# Shaping a nanobody against the RusA surface

How can a binder cover exposed greasy side chains while satisfying the charged groups around them? That is the problem posed by this site on RusA, a bacterial crossover junction endodeoxyribonuclease. Its strands display phenylalanine and methionine, a neighboring helix carries aspartate and glutamate, and a loop adds both positive and negative charge.

Target sequence: MNYEIFLPFPPTVNHYYVKSRRGIYISKKGRQFREKVADSINEQLPGVVIGDDDRLKVSVTLHPMDKRKRDVDNYNKALLDAITHAGLWGDDSQVDQLFNYRGEIVKGGMCVVKIEPAEEIKSKFG

Starting nanobody: QVQLVESGGGLVQPGRSLRLSCAASGYDFRRSYHAWYRQAPGKQRELVASIISSSFINYADSVKGRFTISRDNGKNTVYLQMNSLKPEDTAVYYCNVGIREYWGQGTQVTVSS

Here is the predicted structure of the unmutated complex.
Amino acid sequence: MNYEIFLPFPPTVNHYYVKSRRGIYISKKGRQFREKVADSINEQLPGVVIGDDDRLKVSVTLHPMDKRKRDVDNYNKALLDAITHAGLWGDDSQVDQLFNYRGEIVKGGMCVVKIEPAEEIKSKFG
Amino acid sequence: QVQLVESGGGLVQPGRSLRLSCAASGYDFRRSYHAWYRQAPGKQRELVASIISSSFINYADSVKGRFTISRDNGKNTVYLQMNSLKPEDTAVYYCNVGIREYWGQGTQVTVSS
Repeated sequence: MNYEIFLPFPPTVNHYYVKSRRGIYISKKGRQFREKVADSINEQLPGVVIGDDDRLKVSVTLHPMDKRKRDVDNYNKALLDAITHAGLWGDDSQVDQLFNYRGEIVKGGMCVVKIEPAEEIKSKFG
Repeated sequence: QVQLVESGGGLVQPGRSLRLSCAASGYDFRRSYHAWYRQAPGKQRELVASIISSSFINYADSVKGRFTISRDNGKNTVYLQMNSLKPEDTAVYYCNVGIREYWGQGTQVTVSS
């Protein structure tokens, strides 16, 4: 299986979740992001469900809306959670390999997510 | 092979409307990022509108409220509805798929008295 999908630019994990006395909850910004991700997945991959036993390689290319400094890894929790919530895969623990790339600026921001079967990792030292 | 064919351009008076179409083939239309760009003489090609999904659409500030991007997955066609046209909208309009990856040949839109 190989999928490449175009999704909205994710919020940071700190903007996706809200911490409270009783736990961690999804923010309003997080709920809006989840909805947009689900709509995008349903339109691009209608009826597609990745099996619960599949081990995944996920490549995320972030296309920011502007030149502000951004750590490319600050968006993974929000993005993977939103994809899980949309039902494309069973659990984000299926992701064995996660690659982050910085892409060119795009108005409004967006990201490109490529999903492939996980690859065997060969160690040179051990 | 990716093919994008724009149509619907023309000469119109200010305040009028046009609807551009981009007939697409040669790729998985449903799984693609689509956009309209335009280029006026002596200027760089600029984004007009883009669509990822029905709930995630972006517009250039200069066209917000006047232009609407949409697509029909059944017809493999991307549309740009252009209302309240101004002379400043005069340009060649290009259909794009991918992030500036593939381009049509363009359709001329001229807004003039």

Nothing here is measured: every structure and outcome is a computed prediction. Numbering runs sequentially along each chain, without an antibody numbering scheme. Substituted residues always belong to the binder, and the partners they touch belong to the target. Each design is built on, and compared with, the best design so far.

## 1. Arg30Leu + Arg31Ile

Problem: In CDR1, Arg30 rests against target Glu43, Gln44 and Pro46, while Arg31 touches Leu45 and hydrogen-bonds to the Gln44 backbone. What does Arg30Leu + Arg31Ile do?

Solution: The ranking is essentially unchanged, so the starting design stays. Leu30 only grazes Glu43 and Gln44, while Ile31 meets Ile5, Gln44 and Leu45. Nonpolar packing may offset the lost hydrogen bond.

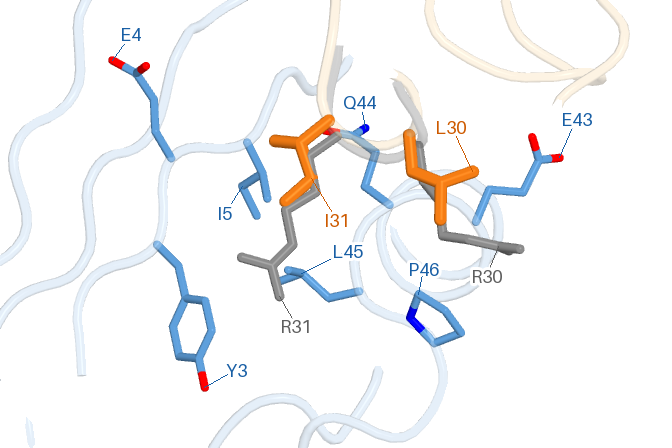
Arg30Leu + Arg31Ile near target Ile5, Gln44 and Leu45, with old side chains gray, new ones orange and target residues blue. Here and below, any dashes link polar atoms that lie close in one sampled model; the text counts only contacts that most of the models share.

## 2. Ser53Asn + Phe56Lys

Problem: In CDR2, Ser53 hydrogen-bonds to target Ser40, and Phe56 lies against Pro8. How does Ser53Asn + Phe56Lys fare?

Solution: Predicted binding is much weaker, and no reliable pose emerges. Asparagine may crowd the helix, or lysine may be repelled by nearby target Lys36.

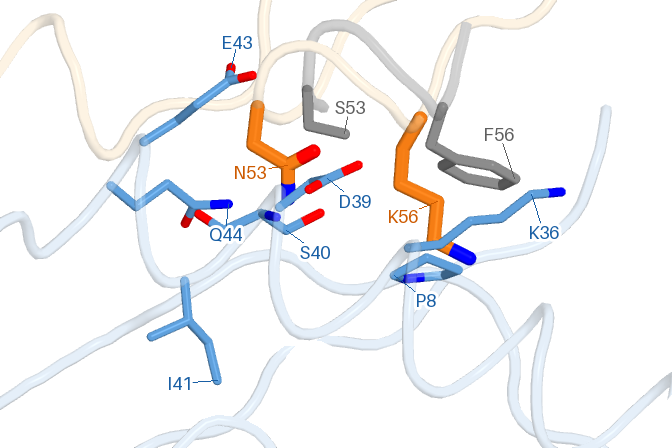
Ser53Asn + Phe56Lys laid onto the earlier pose, beside target Pro8, Lys36 and Ser40.

## 3. Arg31Thr + Ile52Asn

Problem: Arg31 contacts target Gln44 and Leu45, and CDR2's Ile52 covers Phe6 and Met110. What follows from Arg31Thr + Ile52Asn?

Solution: The design ranks far lower, with its placement uncertain. A polar amide on a greasy patch is a plausible cost, though the change at 31 may contribute.

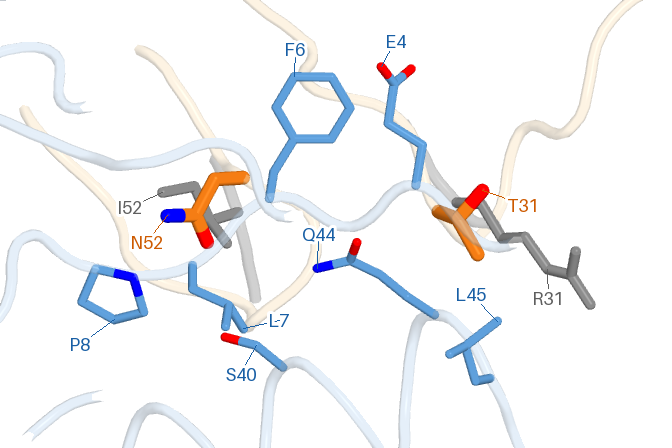
Arg31Thr + Ile52Asn laid onto the earlier pose, near target Phe6, Gln44 and Leu45.

## 4. Tyr33Ile + Ile52Leu

Problem: CDR1's Tyr33 shares target Phe6 and Met110 with Ile52. What is the effect of Tyr33Ile + Ile52Leu?

Solution: This design is predicted to bind much more weakly and has no dependable pose. Both replacements are hydrophobic, which suggests that the patch needs a particular shape as well.

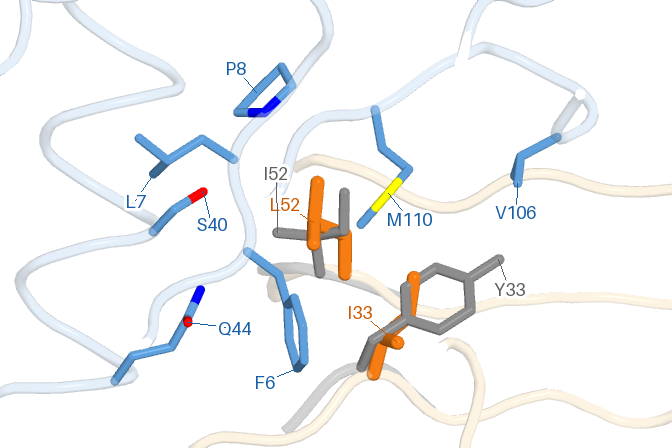
Tyr33Ile + Ile52Leu beside target Phe6 and Met110.

## 5. Ser53Ile + Arg100Ile

Problem: Ser53 bonds to target Ser40. In CDR3, Arg100 forms a salt bridge with Glu104 and a hydrogen bond to the Ile105 backbone. Where does Ser53Ile + Arg100Ile rank?

Solution: It ranks much lower, without a trustworthy pose. Isoleucine's side chain offers neither hydrogen bonds nor charge, and its branching may be awkward against the helix.

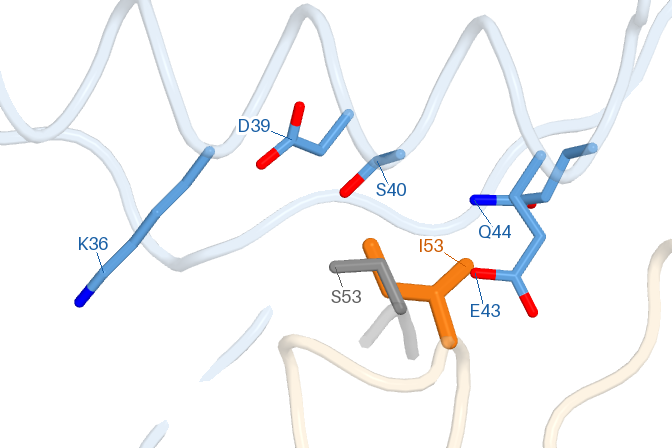
Ser53Ile near target Asp39, Ser40 and Glu43.

## 6. Arg30Leu + Ser55Glu

Problem: Arg30 touches target Glu43, Gln44 and Pro46, and CDR2's Ser55 hydrogen-bonds to Asp39. What happens with Arg30Leu + Ser55Glu?

Solution: Predicted binding is about the same, and the starting design is kept. The nanobody adopts a different pose, in which neither new residue holds a steady contact. The contacts do not explain the tie.

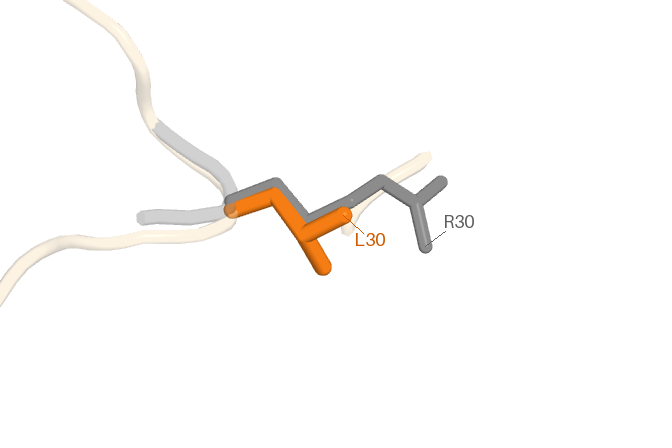
Arg30Leu, with the old binder laid onto the new pose and no target residue close enough to draw.

## 7. Phe56Ser + Arg100Tyr

Problem: Phe56 leans on target Pro8, and Arg100 engages Glu104 and the Ile105 backbone. How does Phe56Ser + Arg100Tyr compare?

Solution: It is predicted to bind far more tightly and becomes the best design so far, carrying both substitutions forward. Tyr100 trades the salt bridge for packing against Glu104 and keeps the backbone bond. Ser56 merely brushes Pro8, Lys36 and Ser40.

Binder Ile52 gains a backbone hydrogen bond to target Gln44 but leaves Met110. Binder Ser53 loses its bond to Ser40, and binder Ile99 leaves Val106. Removing the ring at 56 may let CDR2 settle differently, but neither substitution can be credited alone.

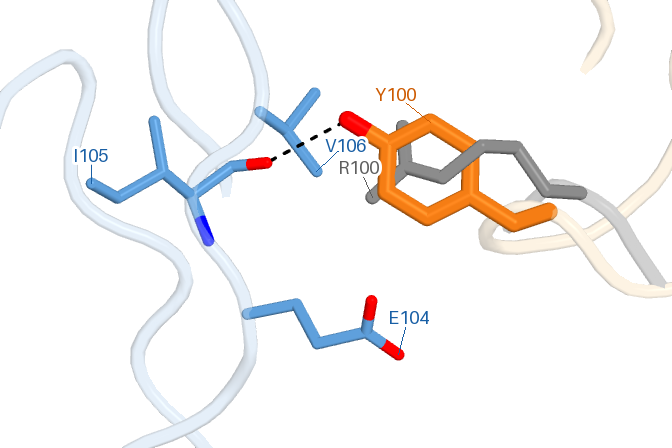
Arg100Tyr beside target Glu104, Ile105 and Val106.

## 8. Arg31Tyr + Ser54His

Problem: Arg31 contacts target Gln44 and Leu45, while CDR2's Ser54 hydrogen-bonds to Glu43 through both backbone and side chain. What comes of Arg31Tyr + Ser54His?

Solution: The design ranks lower. Tyr31 lies on Phe6 instead, and His54 keeps the Glu43 bonds while touching Asp39. Binder Arg71 gains a salt bridge to Glu43, but the bonds from binder positions 31 and 52 to Gln44 disappear, perhaps outweighing the gains.

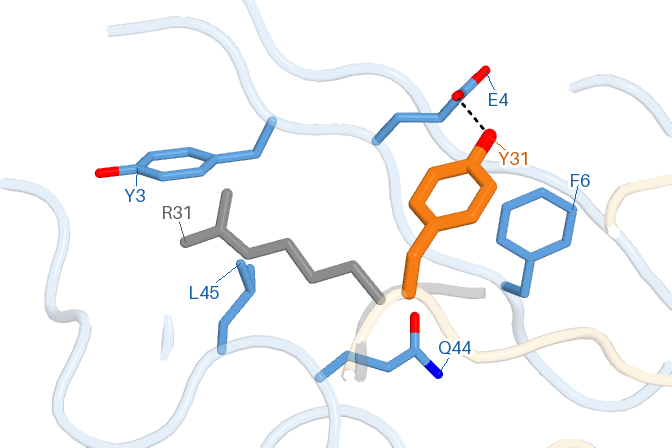
Arg31Tyr near target Phe6, Gln44 and Leu45.

## 9. Ser53Asp + Ser55Asn

Problem: Ser53 sits against target Ser40, and Ser55 bonds to Asp39. How does the helix receive Ser53Asp + Ser55Asn?

Solution: Predicted binding is far weaker, and the pose is unresolved. Both side chains grow, and aspartate would bring negative charge close to target Asp39 and Glu43.

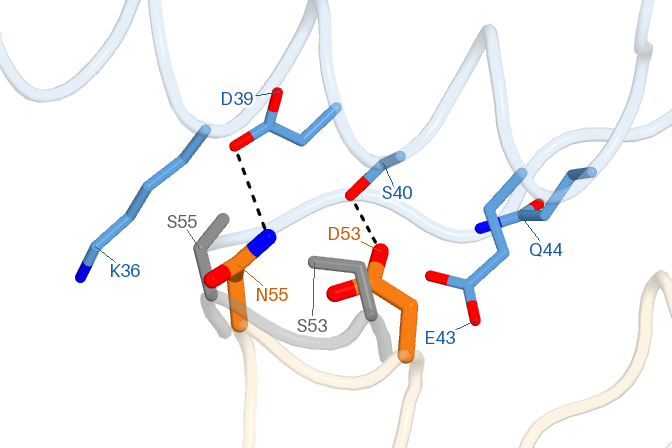
Ser53Asp + Ser55Asn beside target Asp39, Ser40 and Glu43.

## 10. Tyr33Trp + Ser56Asp

Problem: Tyr33 covers target Phe6 and Met110, while Ser56 skims Pro8, Lys36 and Ser40. What does Tyr33Trp + Ser56Asp do?

Solution: The ranking drops sharply, and no convincing pose is found. Tryptophan may be too broad for the space, or aspartate may be costly to shield from water.

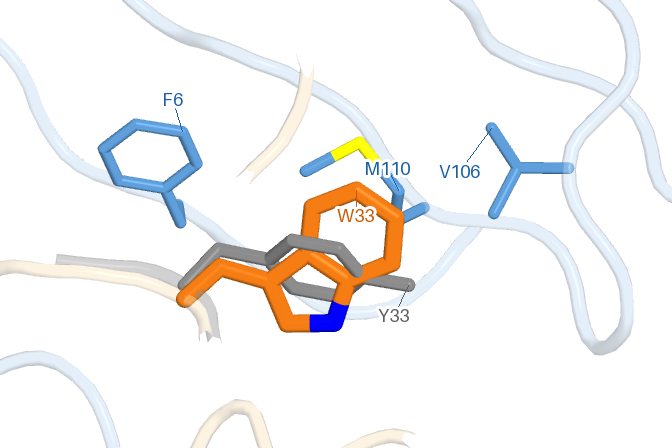
Tyr33Trp near target Phe6, Val106 and Met110.

## 11. Tyr33Arg + Ser53Gly

Problem: Tyr33 lies on target Phe6 and Met110, and Ser53 on Ser40. What results from Tyr33Arg + Ser53Gly?

Solution: With predicted binding much weaker, the design lacks a reliable pose. Arginine would put charge on a nonpolar surface, and glycine may loosen CDR2.

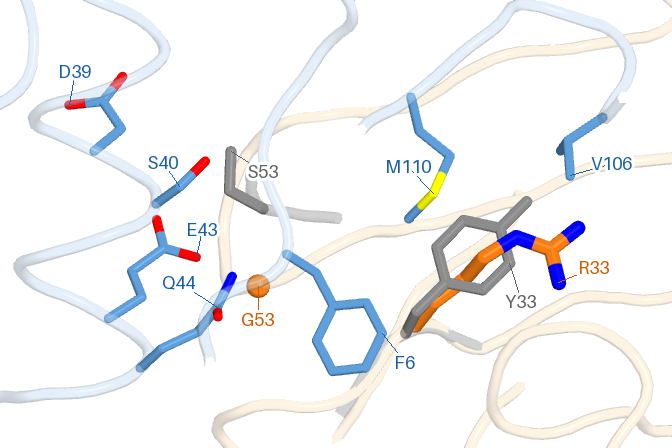
Tyr33Arg + Ser53Gly laid onto the earlier pose, near target Phe6, Ser40 and Met110.

## 12. Arg30Phe + Ser56Thr

Problem: Arg30 now touches target Glu43 and Pro46, and Ser56 lightly contacts Pro8, Lys36 and Ser40. How does Arg30Phe + Ser56Thr fare?

Solution: It is predicted to bind more weakly. Phe30 scarcely reaches Glu43 and Gln44, Thr56 rests on Pro8, and binder Ile52 returns to Met110. The extra methyl group may nudge CDR2 toward its earlier seating, though position 30 could also be responsible.

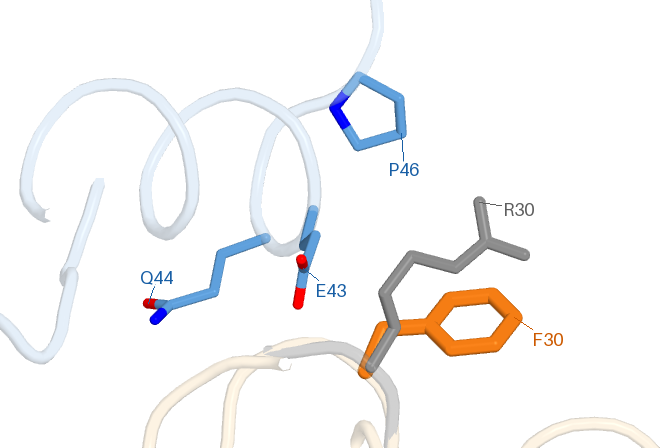
Arg30Phe near target Glu43, Gln44 and Pro46.

## 13. Ser54Asp + Asn58His

Problem: Ser54 bonds to target Glu43, and CDR2's Asn58 to the Lys107 backbone. Where does Ser54Asp + Asn58His rank?

Solution: It ranks lower, and the pose changes. Asp54 has no lasting contact, while His58 hydrogen-bonds to Glu4 and touches Phe6. Repulsion between binder Asp54 and target Glu43 may drive the move.

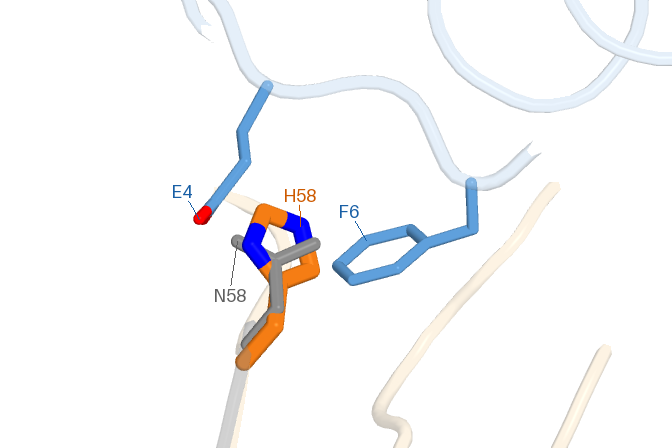
Asn58His near target Glu4 and Phe6, with the old binder laid onto the new pose.

## 14. Ser56Phe + Ile99Leu

Problem: Ser56 grazes target Pro8, Lys36 and Ser40, and CDR3's Ile99 nestles against Phe6, His63 and Met110. What is the effect of Ser56Phe + Ile99Leu?

Solution: Predicted binding is much weaker. Phe56 meets Pro8 and Met110, and Leu99 exchanges Phe6 for Val106. Binder Ile52 regains Met110 and binder Arg71 bridges to Glu43, but Ile52 loses Leu7 and its Gln44 bond. This partly reverses design 7, hinting that bulk at 56 hinders CDR2, although Leu99 may share the blame.

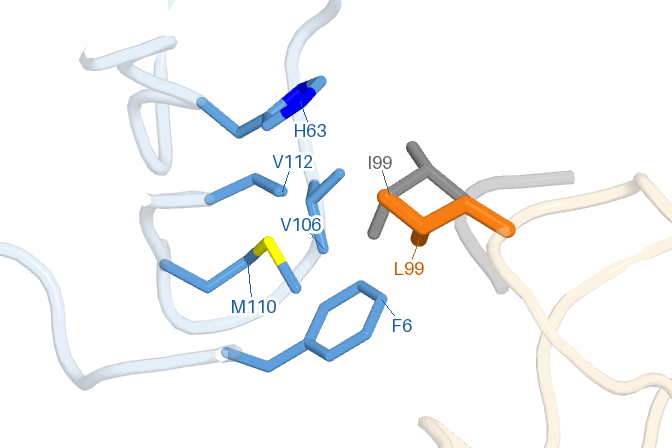
Ile99Leu among target Phe6, His63, Val106 and Met110.

## 15. Ser32Lys + Asn58Phe

Problem: CDR1's Ser32 hardly reaches target Phe6, and Asn58 bonds to the Lys107 backbone. What follows from Ser32Lys + Asn58Phe?

Solution: Predicted binding is stronger, and both substitutions pass into the new best design so far. Lys32 lies along Phe6 and forms a salt bridge with Glu4. Phe58 gives up the hydrogen bond to rest on Lys107 and Gly108. Binder Ile99 regains Val106, while binder Arg30 leaves Glu43. Lysine's greasy stem and charged tip seem suited to its two partners, but the ring at 58 may matter as much.

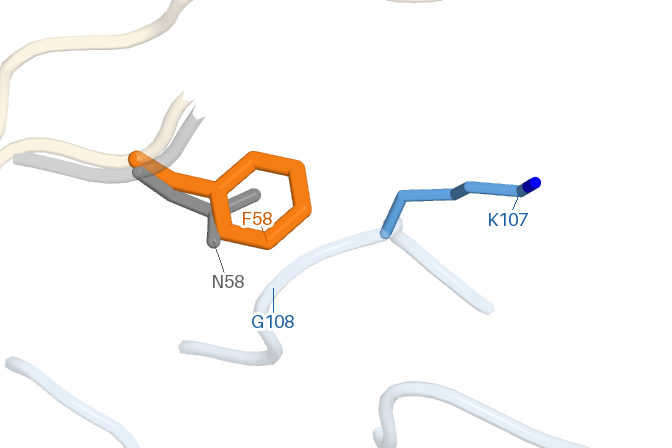
Asn58Phe beside target Lys107 and Gly108.

## 16. Arg30Val + Tyr33Ile

Problem: Arg30 now rests only on target Pro46, and Tyr33 still covers Phe6 and Met110. What happens with Arg30Val + Tyr33Ile?

Solution: The design ranks far lower and cannot be placed with confidence. Tyr33Ile also appears in design 4, making the loss of the ring the likelier cause.

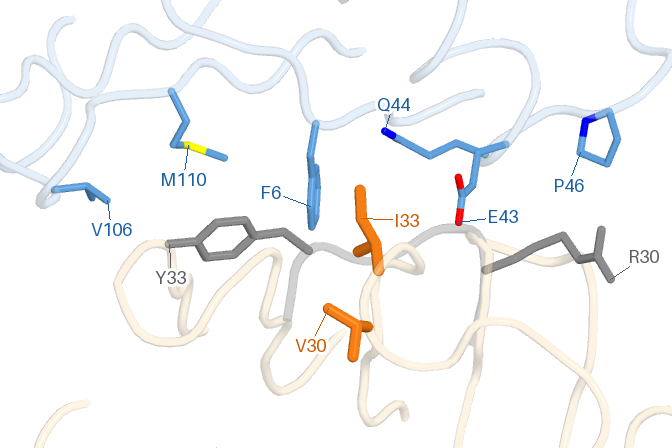
Arg30Val + Tyr33Ile near target Phe6, Pro46 and Met110.

## 17. Arg31Glu + Tyr33Phe

Problem: Arg31 now leans on target Leu45, and Tyr33 on Phe6 and Met110. How does Arg31Glu + Tyr33Phe compare?

Solution: It is predicted to bind far more weakly, with no settled pose. The ring remains, so either the tyrosine hydroxyl matters or the charge reversal at 31 is costly near an acidic surface.

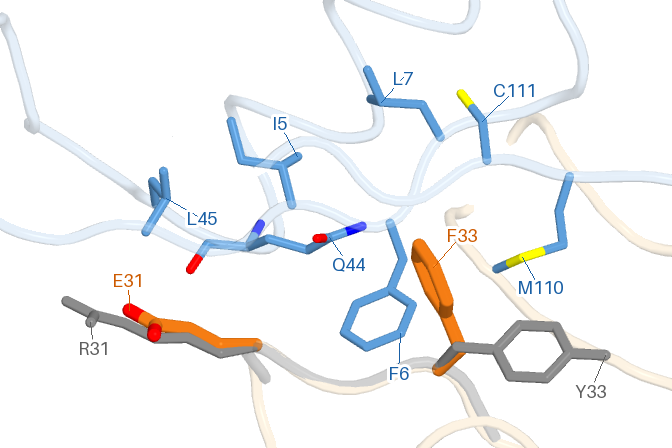
Arg31Glu + Tyr33Phe laid onto the earlier pose, near target Phe6, Leu45 and Met110.

## 18. Tyr33Arg + Phe58Tyr

Problem: Tyr33 contacts target Phe6 and Met110, and Phe58 contacts Lys107 and Gly108. What does Tyr33Arg + Phe58Tyr do?

Solution: The ranking falls steeply, and the pose is again uncertain. As in design 11, charge on the greasy patch is a likely cause, so this says little about Tyr58.

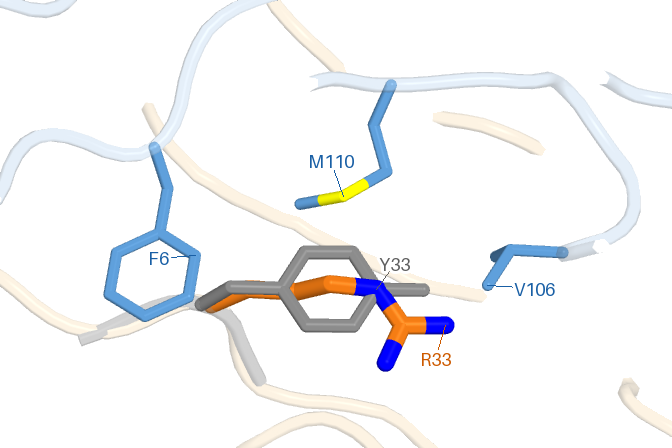
Tyr33Arg laid onto the earlier pose, near target Phe6, Val106 and Met110.

## 19. Arg30Tyr + Arg31Val

Problem: Arg30 touches target Pro46, and Arg31 touches Leu45. What comes of Arg30Tyr + Arg31Val?

Solution: Predicted binding is far weaker. Tyr30 lies against Gln44, while Val31 only brushes Glu4, Phe6 and Gln44. Binder Lys32 loses its salt bridge to Glu4, and binder Ile99 leaves Val106. The substitutions may shift CDR1 enough to displace the neighboring lysine.

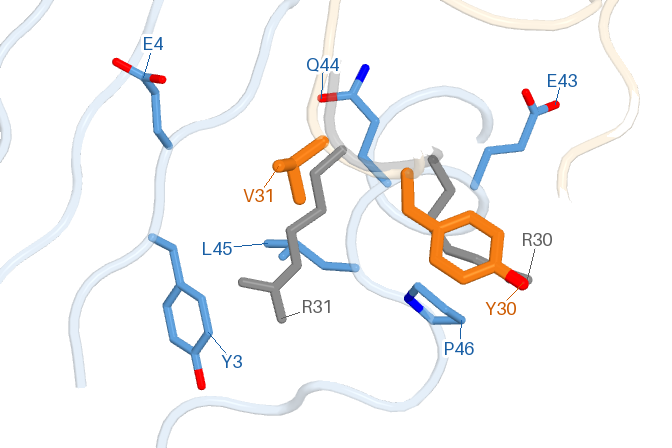
Arg30Tyr + Arg31Val near target Glu4, Gln44, Leu45 and Pro46.

## What this target wants

The overall best is design 15, which carries Ser32Lys + Phe56Ser + Asn58Phe + Arg100Tyr. It ranks far higher than the start, and its interface is predicted with confidence.

Final nanobody: QVQLVESGGGLVQPGRSLRLSCAASGYDFRRKYHAWYRQAPGKQRELVASIISSSSIFYADSVKGRFTISRDNGKNTVYLQMNSLKPEDTAVYYCNVGIYEYWGQGTQVTVSS

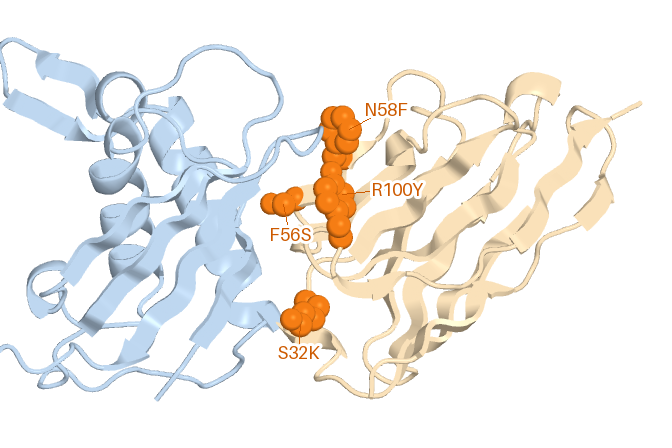
The whole final complex, with the target pale blue, the binder pale orange and side chains that differ from the start as orange spheres.

Every design changes two residues, so preferences at single positions are inferences. The predictions favor a closely fitted hydrophobic center, with binder Tyr33, Ile52 and Ile99 gathered on target Phe6, and Tyr33 and Ile99 also covering Met110. Every design that alters one of these three ranks far lower, even with a similar side chain.

Along the helix, they favor small polar residues: binder Ser53 against target Asp39 and Ser40, Ser54 bonded to Glu43, and Ser55 bonded to Asp39. Serine is also favored at 56, perhaps because it leaves room for the Ile52 backbone to reach target Gln44.

Around the rim, they favor binder Lys32 and framework Arg71 paired with target Glu4 and Glu43, and the rings of Phe58 and Tyr100 against Lys107 and Glu104. Binder Arg30 and Arg31 allow some exchange in the starting design, but no replacement tried ranks higher.

The predictions argue against charge on the greasy center, acids at binder positions 53 and 54, bulk at 53 or 56, and changes that pull Lys32 away from target Glu4.